Changes to a nanobody designed against NapD

The target is the bacterial chaperone NapD: MAIAGLLVHTLEEHLEDVEKQIKGMPEMTTYGKHQDQYVVVVAEAPSDQMEERVDHIKELEGVLTIYTTYVTIEDEI

The starting nanobody, numbered sequentially along its chain, is: QVQLQESGGGLVQAGGSLRLSCAASGRTKIIKAMGWFRQAPGKEREFVAAIEWRSGNTYDADSVKGRFAISRDNAKNTVYLQMNSLKPEDTAVYYCAAGLFDPYIDAADLYIYWGQGTQVTVSS

Folding the sequences together gives this model.
């Protein structure tokens, strides 16, 4: 399993809707909003699936870009 | 998951010193930044100091500049807040926090993991 921090940059009018949709994704945990234009997210997924999971968020209406930090957990086997 | 445990709070006279500690456990390799925030009764949570994990760069709020210093012990996954020349205005609950982002290191809403807080009381 890998862990990534995500700052999901949205159009202001889509911020709440994007946060709600991300909360519905099992691999994602939301930790609030930043500056009324970012959703703060932690993603936990298999290392070989992480990019695909993040790409699903990029497809949501109103998502402009995602700042991603990729981290692999050493106890992943 | 990361767990944070603060220690070192207490009662101290104005002009005195305290050293706060925050020990991180669990998945600590994911941490990009650690910091200290404080909250006095009836006030909003305030940034105090932070350290970027990889670079070791430190940042401190103007209100504590020259009086407080954040540092880390790489071997123990622990950060410290050295608090000197304490004033009654420094009275607050001090929270340790850890995040996965190194930009915006003074923004509380970008810290993911939080300790339970330790009380610091500065008497005049």
């Amino acid at each position: 399993m890998a862990i990534a921090g995500l700052l999901v940059h949205t159009l202001e009018e889509h911020l709440e809707d994007v946060e709600k949709q991300i909360k519905g994704m099992p691999e994602m945990t939301t930790y609030g909003k930043h500056q009324d234009q970012y959703v703060v997210v932690v993603a936990e997924a298999p290392s070989d699936q992480m990019e695909e999971r993040v790409d699903h968020i990029k497809e949501l209406e109103g998502v402009l870009t995602i700042y991603t930090t990729y981290v692999t957990i050493e106890d992943e086997i | 998951q990361v767990q944070l445990q603060e220690s070192g709070g207490g009662l101290v006279q104005a002009g005195g010193s305290l050293r706060l500690s925050c020990a991180a456990s669990g998945r600590t390799k994911i941490i990009k930044a650690m910091g200290w925030f404080r909250q006095a009764p009836g006030k909003e949570r305030e940034f105090v100091a932070a350290i970027e994990w990889r670079s070791g760069n430190t940042y401190d709020a103007d209100s504590v500049k020259g009086r407080f210093a954040i540092s880390r012990d790489n071997a123990k996954n622990t950060v410290y807040l050295q608090m000197n020349s304490l004033k009654p205005e420094d009275t607050a609950v001090y929270y340790c926090a850890a995040g996965l982002f190194d930009p915006y290191i003074d923004a509380a809403d970008l810290y993911i993991y939080w300790g339970q807080g330790t009380q610091v009381t500065v008497s005049s």

All structures and outcomes here are computational predictions, not measurements.

1. K29Y changes a CDR1 lysine that only grazes the target's Val71. Where this change is made, the binder's predicted affinity is preserved. The tyrosine rests against Ile73, in a target loop, but this peripheral contact seems to add little. The starting sequence remains the working design.

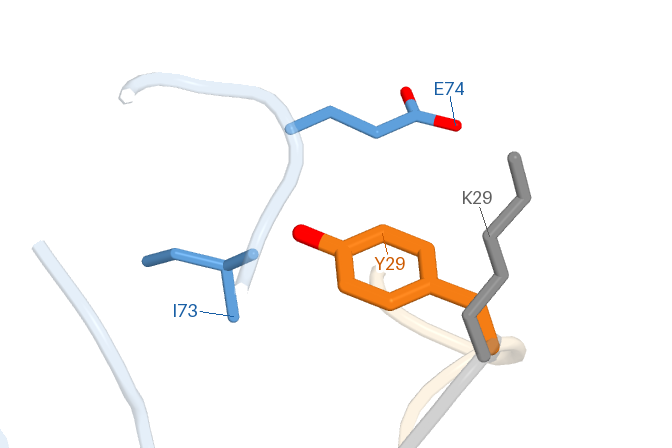
K29Y near the target's Ile73 and Glu74, with the old side chain gray, the new one orange and target residues blue. Throughout, dashed lines are the polar contacts of just the one model drawn; the text follows the consensus of the predictions, so the two can differ.

2. R27N/I112F replaces CDR1's Arg27, which lies against the target's Ile3 and Ile73 and forms a salt bridge with Glu44, and CDR3's Ile112, which contacts the target's Tyr31 and Val42. Modelled in complex with the target, the variant is seemingly a weaker binder, and it has no reliable pose. Asparagine cannot form a salt bridge and phenylalanine may crowd the isoleucine's site, so either change could be responsible. Neither is kept.

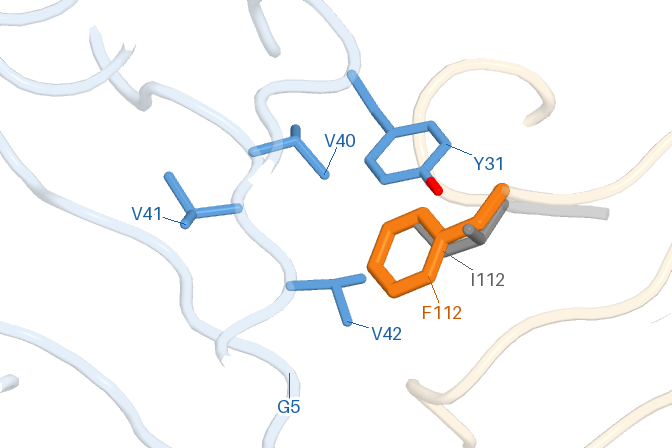
I112F with the target's Tyr31, Val40 and Val42.

3. F101N/D109N alters two CDR3 residues. Phe101 spreads across the target's Gly5, Leu6, Leu7, Val40 and Tyr67, while Asp109 touches and hydrogen-bonds to the target's His34. For this pair, the model expects binding to fall, and it cannot place the binder with confidence. A small polar amide is probably a poor cover for the hydrophobic patch under Phe101, although the two changes are not separated here. The working design stands.

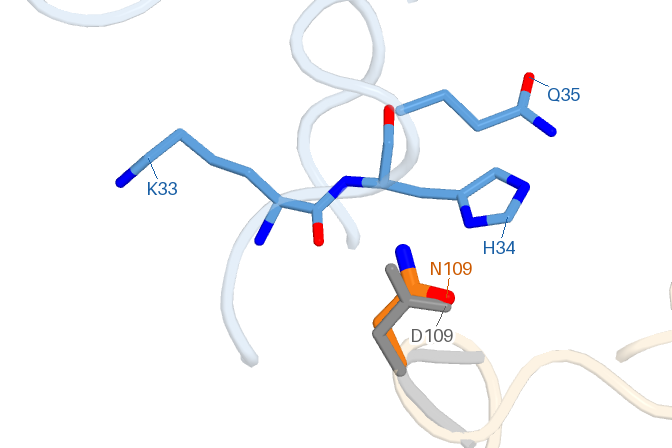
D109N, overlaid on the working design's pose, beside the target's Lys33, His34 and Gln35.

4. L100P/F101G replaces the same phenylalanine and its CDR3 neighbour Leu100, which sits on the target's Gly5 and makes a backbone hydrogen bond to Thr69. Relative to the working design, the changes make the nanobody a poorer predicted binder, with an uncertain docking position. Proline has no backbone NH and restricts the loop's shape, while glycine removes the ring entirely. Either could undermine the fit against the target's strands, and both are dropped.

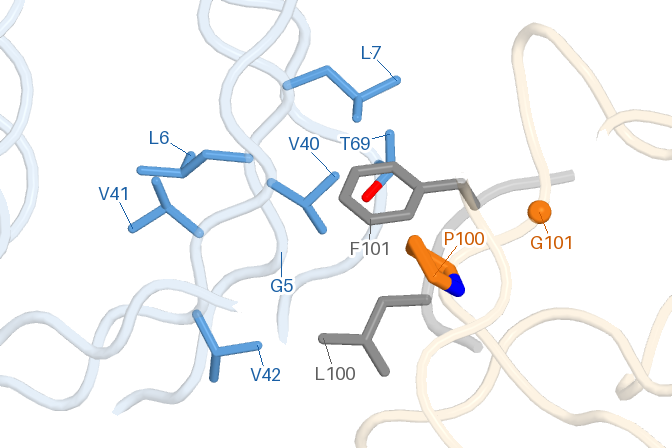
L100P/F101G with the target's Gly5, Leu6, Leu7, Val40 and Thr69.

5. F101I/L110P swaps the ring at 101 for a branched side chain and replaces CDR3's Leu110, which contacts the target's Leu7 and His34. In this variant, predicted recognition of the target is poorer, and no dependable complex emerges. Both changes shrink side chains that meet the target's Leu7, and proline may also distort the loop. The pair is set aside.

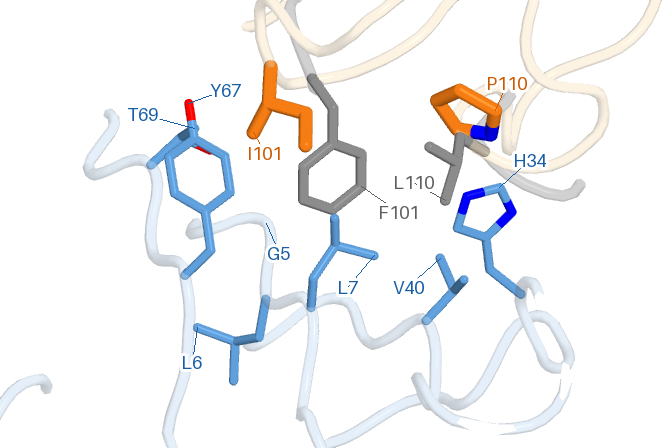
F101I/L110P, overlaid on the working design's pose, with the target's Gly5, Leu7, His34 and Val40.

6. F101I now stands alone, changing only the residue that spans the target's Gly5 to Leu7, Val40 and Tyr67. Once it is in the sequence, affinity is predicted to be lower, and the pose is again unresolved. Hydrophobicity alone therefore seems insufficient. The target's Gly5 has no side chain and probably leaves a shallow floor that a flat ring covers better than a branched isoleucine. Phe101 stays.

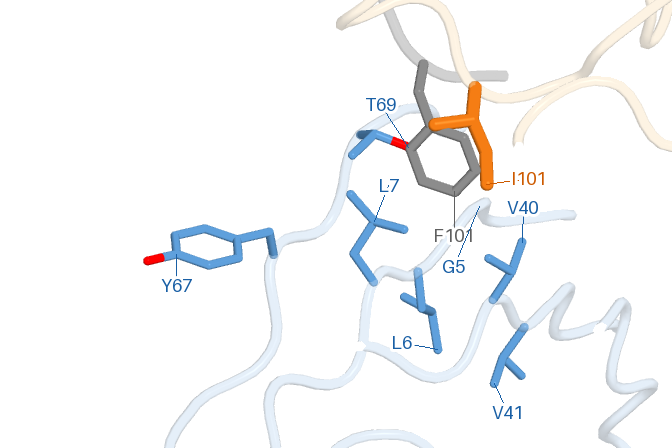
F101I with the target's Gly5, Leu6, Leu7, Val40 and Tyr67.

7. D109V removes the CDR3 aspartate that hydrogen-bonds to the target's His34. Where this change is made, predicted affinity holds about level. Valine contacts the target's Gly32, His34 and Val40. The binder's Tyr104 also reaches the target's His34 and Tyr38, and Leu110 reaches Val40, while Phe101 leaves Tyr67. Nonpolar contact may make up for the lost hydrogen bond, so the charge appears dispensable. With no gain, the change is not adopted.

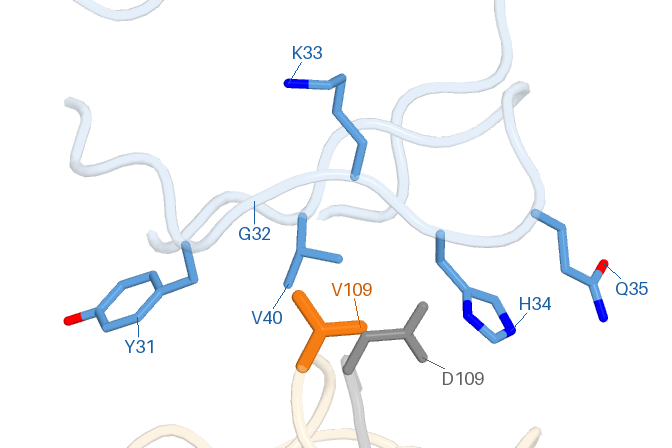
D109V with the target's Gly32, His34 and Val40.

8. K29H/L100G changes CDR1's Lys29, in slight contact with the target's Val71, and CDR3's Leu100, which meets the target's Gly5 and Thr69. The modelled variant is seemingly a weaker binder, and its placement is unreliable. Position 29 has already tolerated tyrosine, so suspicion falls on Gly100, which removes a hydrophobic side chain and loosens the backbone. That remains an inference from a double change, and neither is retained.

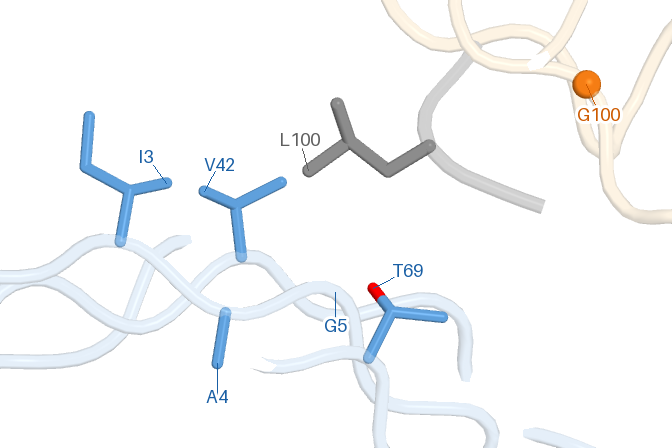
L100G, overlaid on the working design's pose, with the target's Gly5, Val42 and Thr69.

9. D109G/L110D replaces adjacent CDR3 residues that both contact the target's His34, with Leu110 also touching Leu7. For these changes, the model expects binding to fall, and it settles on no clear arrangement. Aspartate at 110 would put a charge against the target's hydrophobic Leu7, and glycine at 109 offers neither the aspartate's hydrogen bond nor the valine's packing. Either may contribute, and the working design is unchanged.

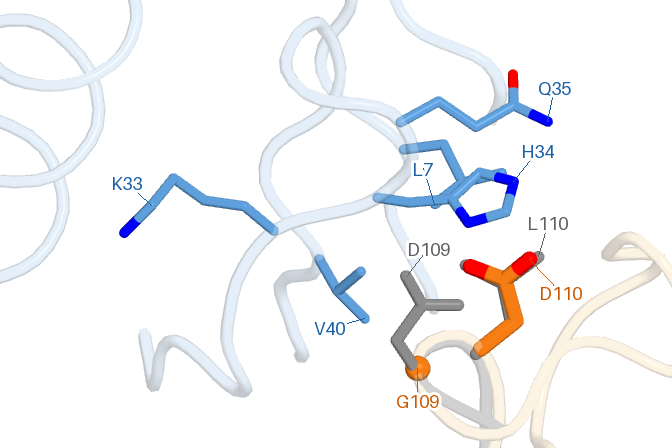
D109G/L110D, overlaid on the working design's pose, with the target's Leu7, His34 and Val40.

10. F101Y/D109K adds a hydroxyl to the ring covering the target's Gly5 and Leu7 and reverses the charge beside the target's His34. Relative to the working design, this makes the nanobody a poorer predicted binder, without a trustworthy pose. The hydroxyl may lack room or a partner, or lysine may suit the histidine badly. The pair is discarded without showing whether tyrosine alone would be tolerated.

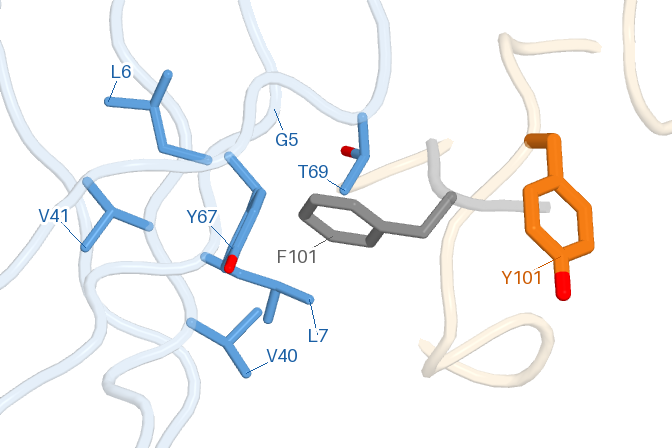
F101Y with the target's Gly5, Leu6, Leu7, Val40 and Tyr67.

11. R27K/K29D changes CDR1's Arg27, which pairs with the target's Glu44 and touches Ile3 and Ile73, and Lys29, which brushes the target's Val71. In this variant, predicted recognition of the target is intact. Lys27 only skims the target's Ile3, with no salt bridge, and Asp29 finds no lasting partner. These contacts therefore seem to carry little weight, which points toward I112F in variant 2 without establishing it as the cause. The working design stays as it is.

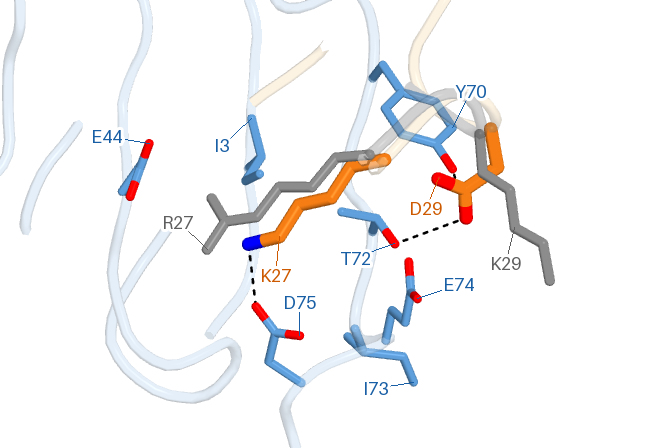
R27K/K29D with the target's Ile3, Glu44 and Ile73.

12. K32I/A107S replaces CDR1's Lys32, which hardly reaches the target's Thr69, and CDR3's Ala107, which hardly reaches the target's His34. Once both are in the sequence, predicted affinity is far higher. Ile32 packs against Thr69, and Ser107 hydrogen-bonds to His34. Elsewhere in the binder, Asp102 gains a hydrogen bond to the target's Tyr67, and Tyr104 contacts His34 and hydrogen-bonds to Tyr38, while Phe101 loses Tyr67. Turning two marginal contacts into well-matched ones may help seat CDR3, though the credit cannot be divided between them. This variant becomes the working design.

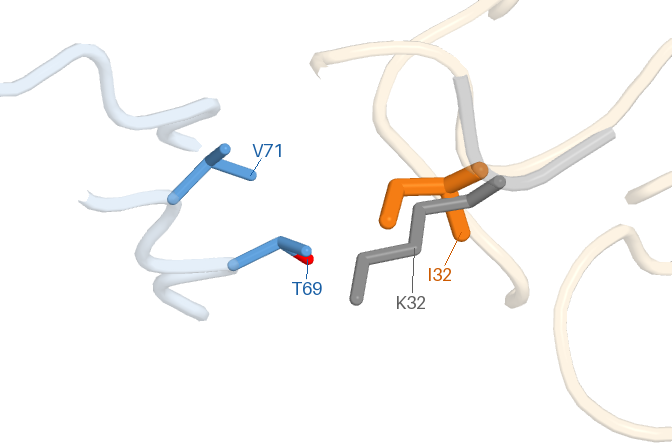
K32I with the target's Thr69 and Val71.

13. P103I replaces a CDR3 proline that rests on the target's Tyr67. Where this change is made, predicted affinity climbs. Isoleucine keeps the Tyr67 contact and also reaches the target's Leu7. It probably extends the hydrophobic cover next to the binder's Phe101, and release from proline's backbone constraint may help too. The change joins K32I/A107S in the working design.

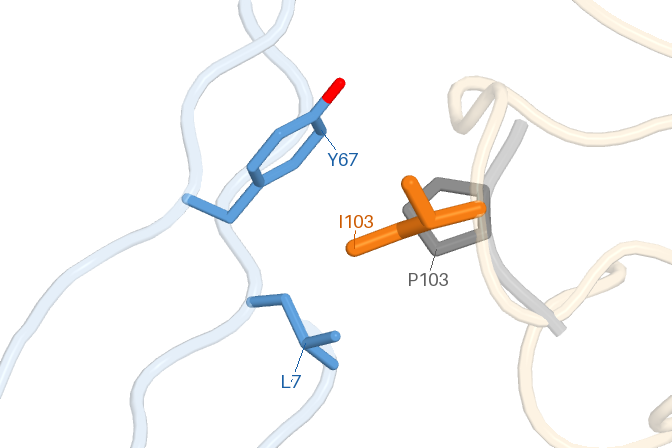
P103I with the target's Leu7 and Tyr67.

14. L100M/I103L changes CDR3's Leu100, which now contacts the target's Gly5 and Val42 and bonds through its backbone to Thr69, and Ile103, which contacts the target's Leu7 and Tyr67. The modelled variant is seemingly no different as a binder. Met100 keeps the leucine's interactions and adds the target's Ile3 and Ala4. Leu103 holds Tyr67 but loses Leu7, and Phe101 regains Tyr67. Both swaps may be neutral, or a gain may cancel a loss. Neither is carried forward.

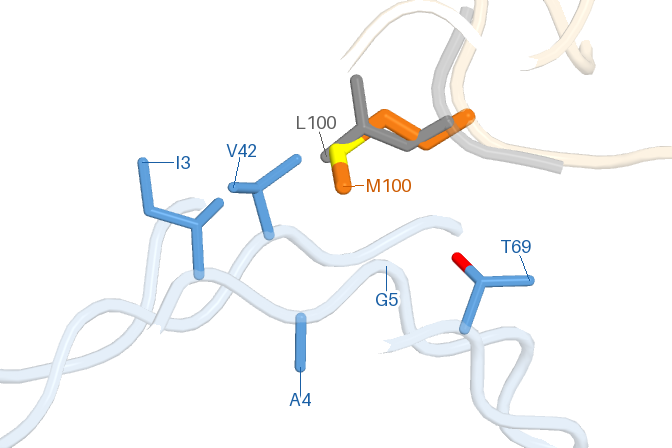
L100M with the target's Ile3, Ala4, Gly5, Val42 and Thr69.

15. I30Y/Y104W enlarges CDR1's Ile30, which touches the target's Ile3, and CDR3's Tyr104, which lies against the target's Leu7, His34 and Tyr38 and hydrogen-bonds to the last. For this pair, the model expects binding to hold. Both new rings keep the same packing partners, but Trp104 lacks the hydrogen bond. Aromatic coverage may matter more at 104 than the hydroxyl does. The working design keeps Ile30 and Tyr104.

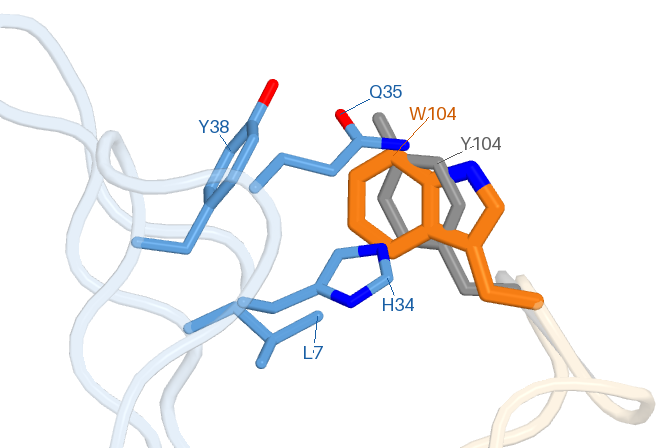
Y104W with the target's Leu7, His34 and Tyr38.

16. S107H replaces the CDR3 serine that hydrogen-bonds to the target's His34. Relative to the working design, the change makes the nanobody a poorer predicted binder. His107 touches His34 without the hydrogen bond, and the binder's Tyr104 no longer packs against the target's Tyr38. The site seems to prefer a small hydroxyl, and the larger ring may disturb its neighbours. Ser107 stays.

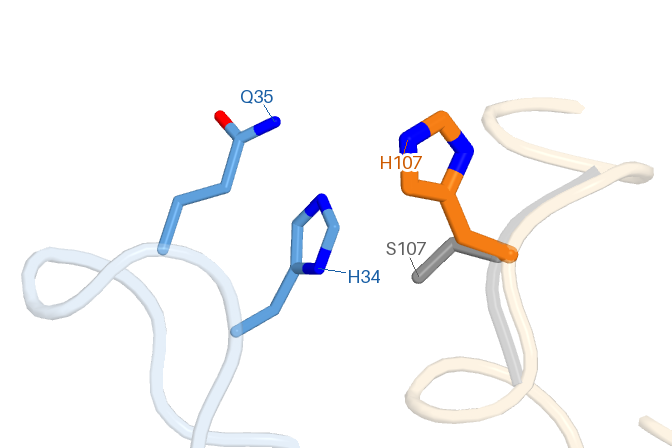
S107H with the target's His34 and Gln35.

17. S55G removes the side chain of a CDR2 serine that has no consistent contact with the target. In this variant, predicted recognition of the target is intact. Glycine makes no regular contact either, so the position probably lies outside the binding surface. The change is not taken up.

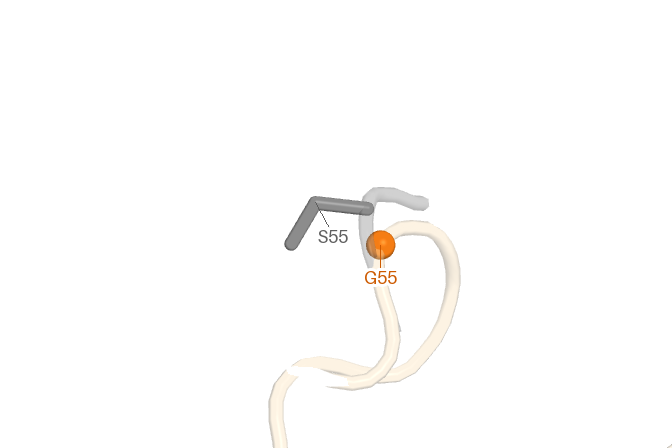
S55G, with no target residue close enough to be drawn.

18. D102F replaces the CDR3 aspartate that hydrogen-bonds to the target's Tyr67. Once it is in the sequence, affinity is predicted to be lower. Phe102 packs against Tyr67, and the binder's Phe101 touches that ring again, but the hydrogen bond is gone. A polar partner for the tyrosine's hydroxyl appears to be worth more here than added hydrophobic contact. Asp102 stays.

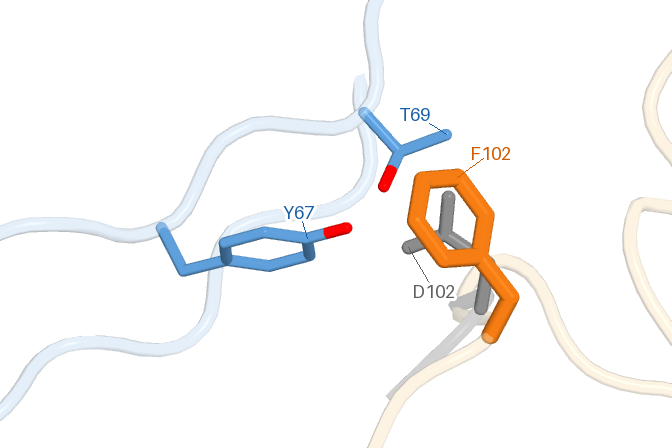
D102F with the target's Tyr67 and Thr69.

19. I30L exchanges the CDR1 isoleucine on the target's Ile3 for its isomer. Where this change is made, predicted affinity is preserved. Leu30 keeps Ile3, and both it and the binder's Leu100 pick up the target's Val71, while Ile112 loses the target's Val42. As with tyrosine, position 30 seems to accept another hydrophobic shape without benefit. The change is not kept.

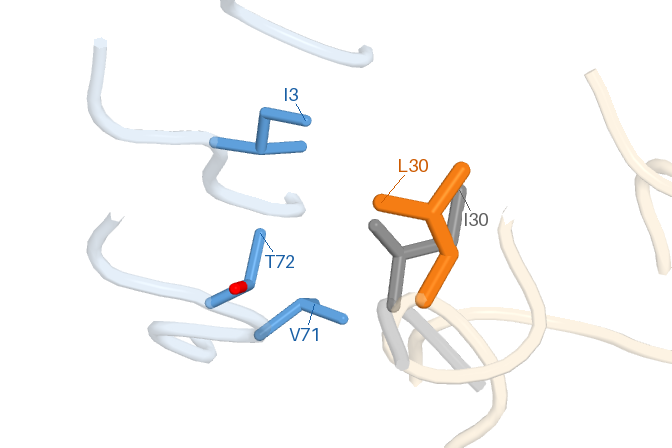
I30L with the target's Ile3 and Val71.

The best design overall is variant 13, which carries K32I/P103I/A107S. It is predicted to bind far better than the starting nanobody, although its modelled interface is only moderately confident.

Its sequence is: QVQLQESGGGLVQAGGSLRLSCAASGRTKIIIAMGWFRQAPGKEREFVAAIEWRSGNTYDADSVKGRFAISRDNAKNTVYLQMNSLKPEDTAVYYCAAGLFDIYIDSADLYIYWGQGTQVTVSS

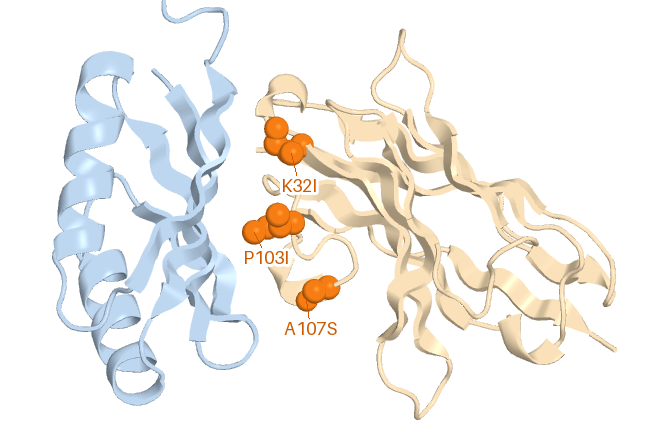
The whole final complex, with the target pale blue, the binder pale orange and the side chains that differ from the start as orange spheres.

The predictions favor a binder that covers NapD's strands around Gly5, Leu7, Val40 and Val42 with hydrophobic CDR3 side chains. Phe101 is central, and every variant replacing it fares worse. Around it, the favored binder residues are leucine or possibly methionine at 100, with its backbone bond to the target's Thr69, isoleucine rather than proline at 103, an aromatic at 104, and the original Leu110 and Ile112.

Beside that patch, the predictions favor small polar partners: Asp102 for the target's Tyr67 and Ser107 for its His34. Ser107 arrives together with Ile32, which packs on the target's Thr69, so the two are best kept as a pair. Binder positions 27, 29, 30, 55 and 109 accept some substitutions without gain, and Arg54, which hydrogen-bonds to the backbone of the target's Tyr70, is untested.

The clearest things to avoid are isoleucine at 101, phenylalanine at 102 and histidine at 107, each predicted to weaken binding on its own. Proline or glycine at 100 and proline or aspartate at 110 also look unfavorable, though they appear only alongside other changes.